Side-chain requirements for a minibinder against a DUF192 domain

An exposed patch of aromatic and aliphatic side chains, bordered by basic residues, poses a twofold problem: a binder must shield the nonpolar surface from water without stranding the charges beside it. The DUF192 domain-containing protein of Salibacterium salarium offered such a site to a 72-residue helical minibinder. Every structure and binding outcome described here came from prediction, and none from experiment.

Target: MKIRKHDGVYISEKIEWGRTIWTRARGLIGKNLDSDAAFILSPCNQIHTWFMKEEIDCVFLNKDNEIVYILSNCPPWRASKKIKNATCVVELPSGKVDEMNIQIGESLFIES

Starting binder: SEEDDDFLDDKDASKERGMQFMLNAFEKLAKKKKSGRIRKRYEKLKAARGQSVDAFQKVLEEALDVVEEELQ

A model of the two together, with the target as the first chain:
């Protein structure tokens, strides 16, 4: 599965999903995201970077996969506010948002 | 104040909440699954919390292997 912007540029070609506390913990705690990787938390409207070793970028999506909030270079051992309209969070390597010029209001496309 | 507006708490408070959250999750899972293996890992986590966050995290990473096996 892959994630791209509307213009066809791919953000990630290596996706994992965290739908439970256990799949999220197993996928993220003590690990680093590869440069082409993404970890998708769904359902989710608030993130915690507990037990993480490095910063990450977090992109919050609404039910239509539109970006409603971005948390760039989020350090370990932090908890975000709840983002009212968010239903999903895409976690990316730190710096990816800036590198790919990902902005609030864009839609992301998740493809098989 | 700008970056602080994005976060609920400081680093130390977040560490305490993170450890307690995981302890509660393991306790609930051990009861639900009636699993001695998971209960043993919960007790190790509880003991490690009294030592340090680093000790807790080491035990946590090992405990997640057990949970993955039990939930397959």
């Amino acid at each position: 599965m892959k994630i791209r912007k509307h213009d066809g540029v791919y953000i990630s070609e290596k996706i994992e999903w965290g739908r439970t506390i256990w799949t999220r913990a197993r996928g993220l705690i003590g690990k680093n995201l590869d440069s082409d990787a993404a970890f998708i938390l769904s359902p989710c409207n608030q993130i915690h970077t507990w037990f993480m070793k490095e910063e990450i970028d977090c992109v919050f999506l609404n039910k239509d996969n539109e970006i409603v909030y971005i948390l760039s270079n989020c350090p370990p051992w932090r908890a975000s506010k709840k983002i009212k309209n968010a239903t999903c969070v895409v976690e990316l390597p730190s710096g990816k948002v800036d590198e790919m010029n990902i902005q609030i209001g864009e839609s992301l496309f998740i493809e098989s | 104040s700008e970056e602080d507006d994005d976060f609920l708490d400081d680093k130390d408070a977040s560490k305490e909440r993170g450890m307690q959250f995981m302890l509660n999750a393991f306790e609930k899972l051990a009861k639900k699954k009636k699993s001695g293996r998971i209960r043993k890992r919960y007790e190790k986590l509880k003991a490690a919390r009294g030592q340090s966050v680093d000790a807790f995290q080491k035990v946590l990473e090992e405990a997640l292997d057990v949970v993955e096996e039990e939930l397959q």

Mutations always refer to the binder. Each variant was compared with its parent, the best design up to that point.

1. E61M/E68N changed a glutamate that only grazed target I29, G30 and K53, and another that formed a salt bridge with target R26. Computed binding went down. M61 rested on I29, but N68 scarcely reached R26, and binder Q57 lost its hydrogen bond to the backbone of target F51. The added nonpolar contact probably could not repay these losses.

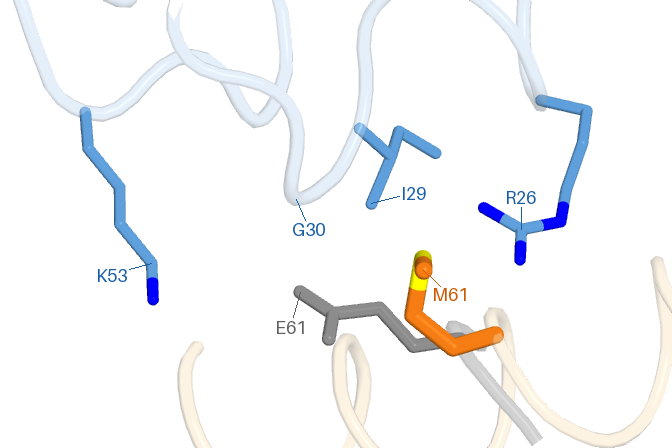
E61M, with the old side chain in gray, the new one in orange, and target R26, I29, G30 and K53 in blue. In every panel, a dashed line is a polar contact in that particular model; the description keeps to bonds found in a majority of the models.

2. In D6Y/D65E, the first aspartate had hydrogen-bonded to target Y69 and touched target L71, while the second had paired with target R26. The variant scored level with the parent, which was kept. Y6 lay against Y69 and made a backbone hydrogen bond with target K81, whereas E65 found no lasting partner. Either the salt bridge was dispensable or the tyrosine compensated.

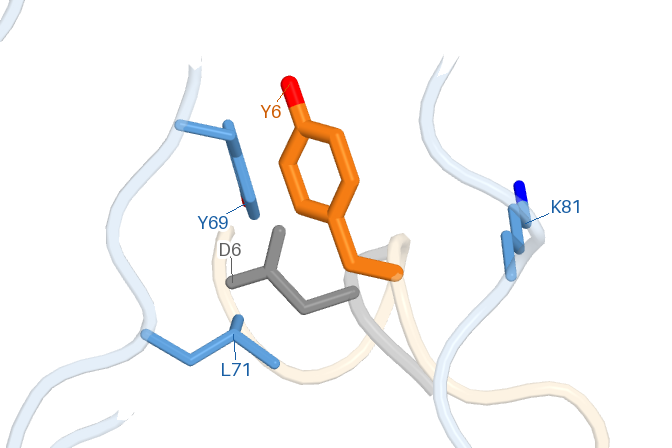
D6Y with target Y69, L71 and K81.

3. L60G/D65N replaced a leucine lying against target I29 and F51, along with the aspartate paired with target R26. Computed binding fell sharply, and no reliable pose emerged. Glycine removes nonpolar bulk and weakens helices, making it the likelier cause, although the lost charge may have contributed.

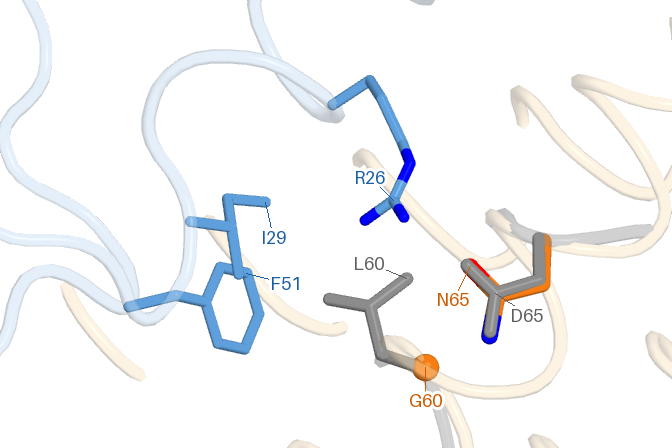
L60G/D65N laid onto the parent's pose, with target R26, I29 and F51.

4. S14K/L60W altered the same leucine and a serine hydrogen-bonded to target W50 and the backbone of target W77. The pair was predicted to destabilize the complex severely, leaving its arrangement uncertain. Both replacements were much larger, and either could have crowded a close-fitting position.

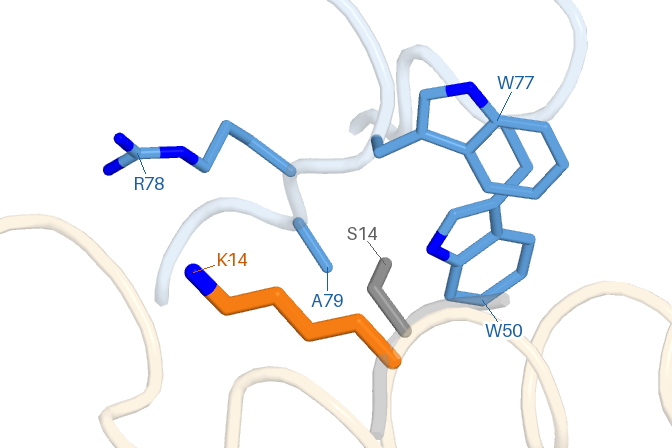
S14K with target W50, W77, R78 and A79.

5. Q57M/E68D changed the glutamine that touched target F51 and bonded to its backbone, and the glutamate that lay along target R26. This variant scored below the parent. M57 contacted target I29, F51 and W77 but could not make the hydrogen bond; D68 kept the salt bridge without the packing. Polar anchoring at 57, side-chain length at 68, or both, seemed to matter.

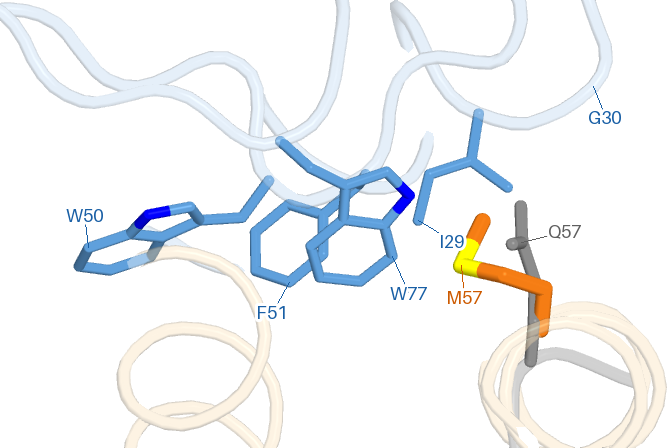
Q57M with target I29, G30, W50, F51 and W77.

6. F21M/L60H exchanged a phenylalanine resting on target I21 and W50, and the leucine over target I29 and F51. The combination was computed to be highly unfavorable, and the binder could not be placed with confidence. Histidine plausibly brought polar atoms into a hydrophobic patch, while methionine lacked the flat aromatic face.

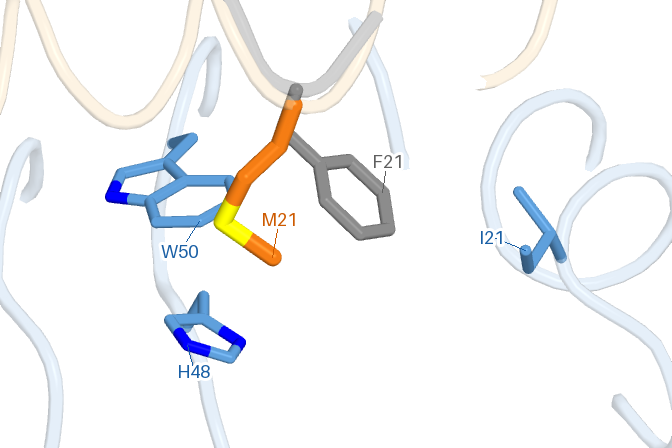
F21M laid onto the parent's pose, with target I21, H48 and W50.

7. F56Y/L64R involved a ring against target F51 and a leucine nestled among target W22, A25 and I29. Computed binding dropped steeply, with no dependable structure for the complex. Burying a positive charge near target R26 would be costly, though the added tyrosine hydroxyl could not be excluded as a cause.

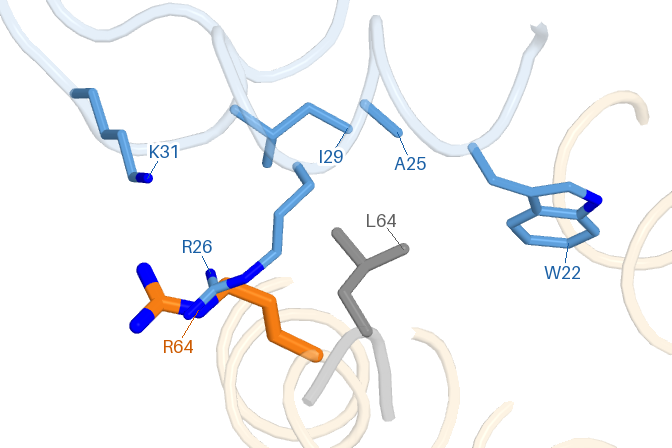
L64R laid onto the parent's pose, with target W22, A25, R26, I29 and K31.

8. E2P/D10G replaced a glutamate with no persistent target contact and a loop aspartate that just brushed target W77. Computed binding went up, and the variant became the parent. P2 settled against target S72, N73 and P75, while G10 remained marginal and binder F7 left target L71. The proline contacts may have helped, or glycine may have eased the loop's turn.

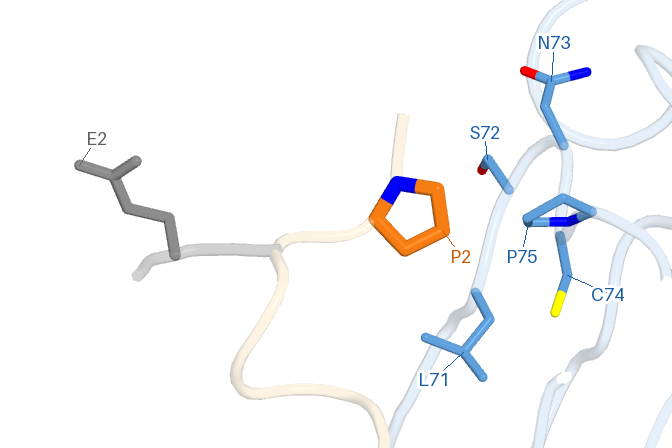
E2P, with the old binder laid onto the new pose, beside target L71, S72, N73, C74 and P75.

9. K15R/F21A changed a lysine lying on target W77 and the phenylalanine spanning target I21 and W50. The mutations were predicted to destabilize the complex. R15 preserved the W77 contact, but A21 reached only W50, and binder L8 slipped from target S80 and K81. Loss of the large ring was the more plausible explanation.

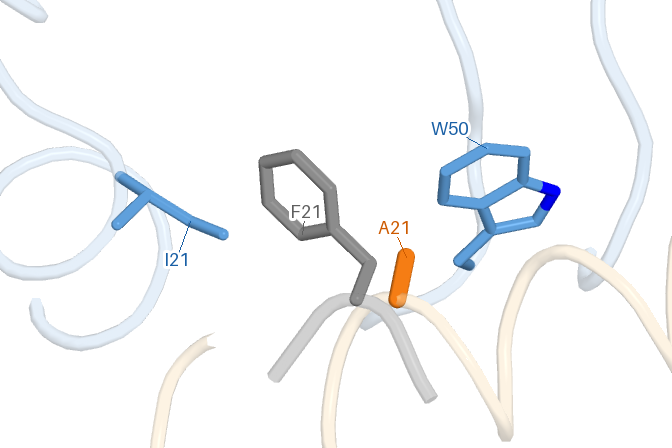
F21A with target I21 and W50.

10. P2H/A25I replaced the proline beside target S72, N73 and P75, and an alanine facing target W22. Computed binding was essentially unchanged, so the parent stayed. H2 made no sustained contact, while I25 touched both W22 and target A25. The proline's contacts may therefore have been worth little, unless the larger isoleucine offset their loss.

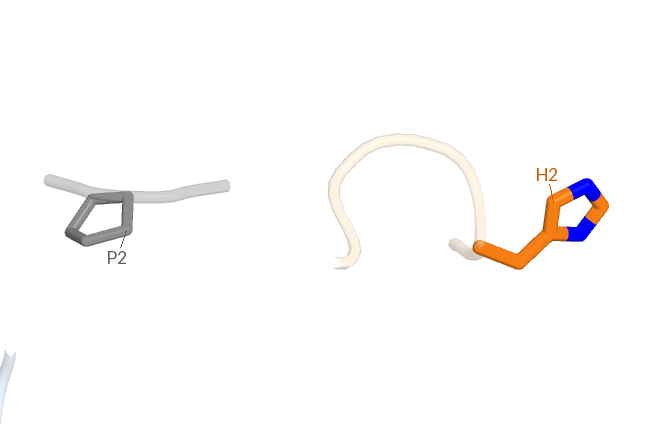
P2H, with the old binder laid onto the new pose and no target residue near enough to draw.

11. E61Q/L64Q placed amides at the peripheral glutamate near target G30 and at the leucine covering target W22, A25 and I29. The variant scored far below the parent. Q61 remained marginal; Q64 hydrogen-bonded to W22 and leaned on target R26, which lost its salt bridge to binder D65. As with arginine earlier, a polar group at 64 appeared a poor substitute for hydrophobic packing.

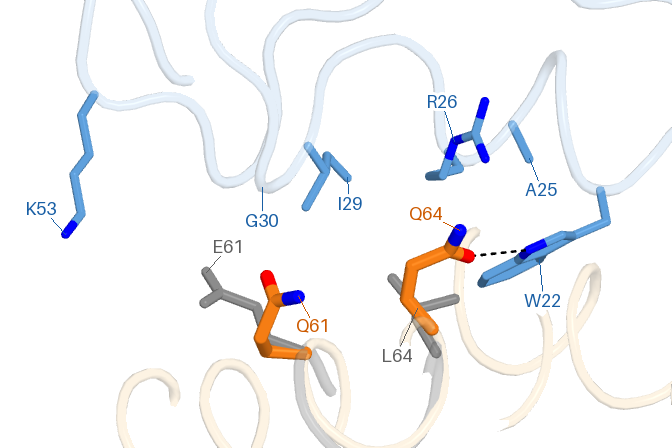
E61Q/L64Q with target W22, A25, R26, I29, G30 and K53.

12. F21V/L60A shortened the side chains that covered target I21 and W50, and target I29 and F51, respectively. The change was computed to be unfavorable. V21 retained only W50, and A60 hardly met I29, suggesting that both patches were underfilled. Unlike the glycine, tryptophan and histidine variants at 60, this one kept a defined pose, perhaps because alanine supports the helix without crowding or adding polarity.

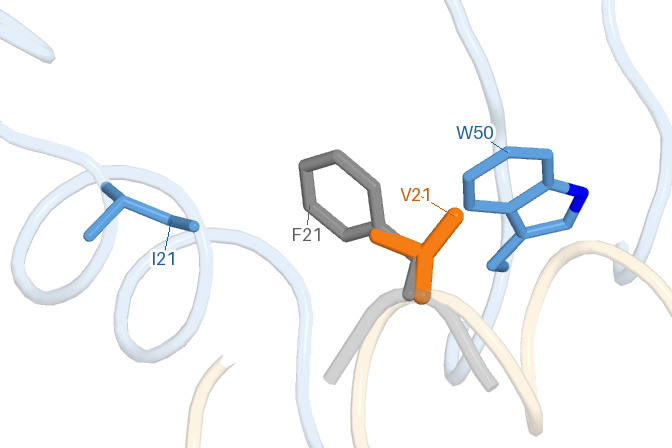
F21V with target I21 and W50.

13. D9E/K11P changed a loop aspartate in faint contact with target R78 and A79, and a lysine resting on target W77. The pair was predicted to stabilize the complex and was carried forward in the new parent. E9 hydrogen-bonded to target W50 and lay against A79, while P11 met R78. Glutamate's extra reach and proline's rigidity at the start of the second helix could each have contributed.

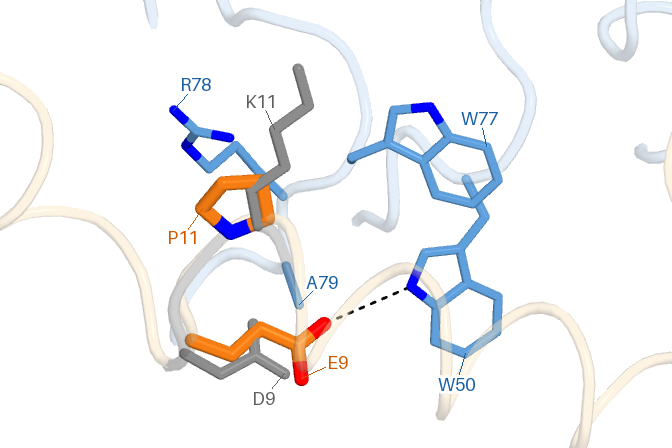
D9E/K11P with target W50, W77, R78 and A79.

14. D6N/F26Y modified the aspartate engaging target Y69 and L71, and a phenylalanine against target W22. Computed binding declined. Both new residues kept those contacts, and N6 added a backbone hydrogen bond with target K81, though binder L64 lost target I29 and binder E9 lost target A79. The contacts at the mutated positions did not explain the decline.

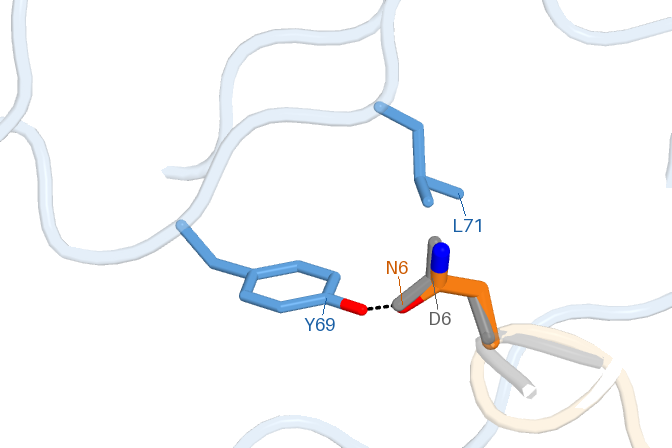
D6N with target Y69 and L71.

15. L8F/K15F replaced a leucine that bonded to target A79 through the backbone and touched target S80 and K81, together with the lysine on target W77. The result scored below the parent. F15 stayed on W77, and F8 kept the backbone bond but packed against A79 instead. Binder S14 lost its packing on W77 and its bond to the backbone of target R78, suggesting that the added bulk disturbed this region.

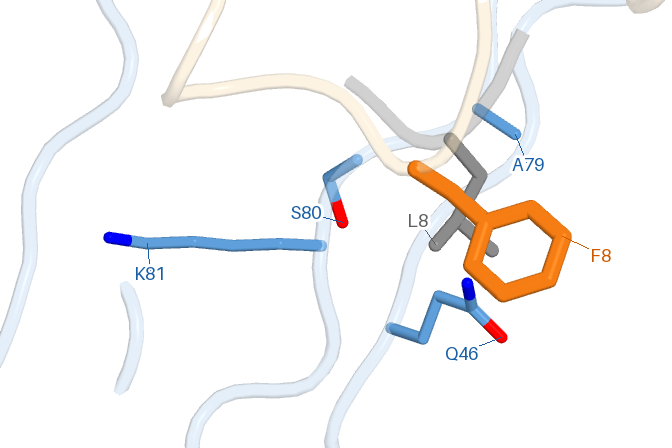
L8F with target Q46, A79, S80 and K81.

16. S14V/E68P altered the serine bonded to target W50 and the backbone of target W77 and R78, and the glutamate paired with target R26. Computed binding went down greatly. V14 touched W77 and R78 but, lacking a hydroxyl, kept only its backbone hydrogen bond to W50. P68 made no stable contact and probably distorted its helix, so either mutation could have dominated.

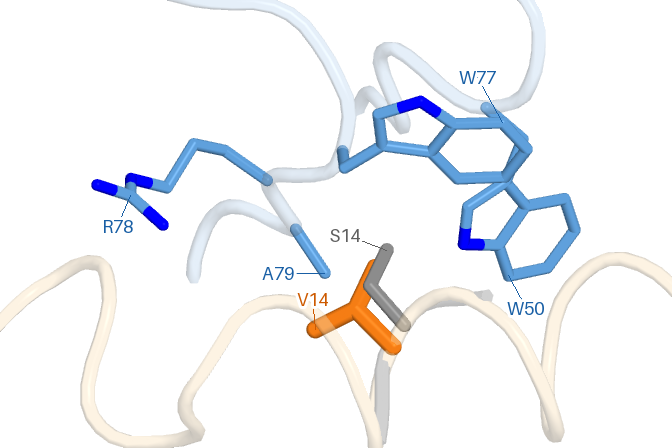
S14V with target W50, W77, R78 and A79.

The best design was variant 13, which carried E2P/D9E/D10G/K11P. Its computed binding was far above that of the starting binder, and its interface was confidently predicted, although P2 was not among its steady contacts.

Final binder: SPEDDDFLEGPDASKERGMQFMLNAFEKLAKKKKSGRIRKRYEKLKAARGQSVDAFQKVLEEALDVVEEELQ

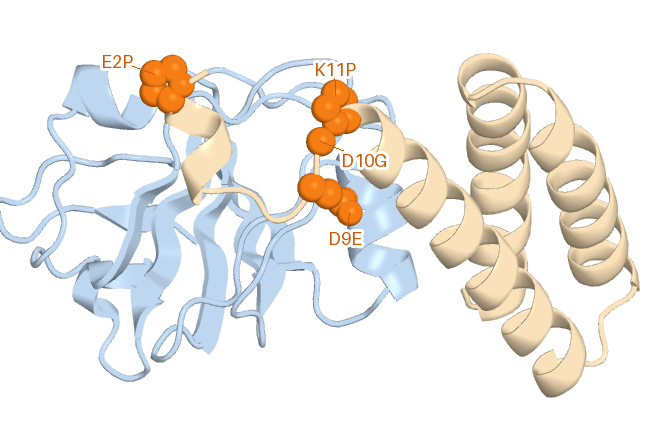
The final complex, with the target in pale blue, the binder in pale orange and side chains that differ from the start as orange spheres.

Because mutations came in pairs, the requirements of single positions remained inferences. The predictions favored a hydrophobic center, with binder L60 over target I29 and F51, binder L64 among target W22, A25 and I29, and the ring of binder F21 across target I21 and W50. Around it they favored precise polar contacts: the small hydroxyl of binder S14 beside target W50 and W77, the amide of binder Q57 at the target F51 backbone, and a full-length glutamate at binder 68 against target R26. In the amino-terminal region they favored keeping binder L8 along target A79 to K81 and adopting P2 with G10 and E9 with P11. They disfavored shrinking the central side chains, putting polar groups at binder 60 or 64, enlarging 14 or 60, and introducing glycine or proline within the last helix.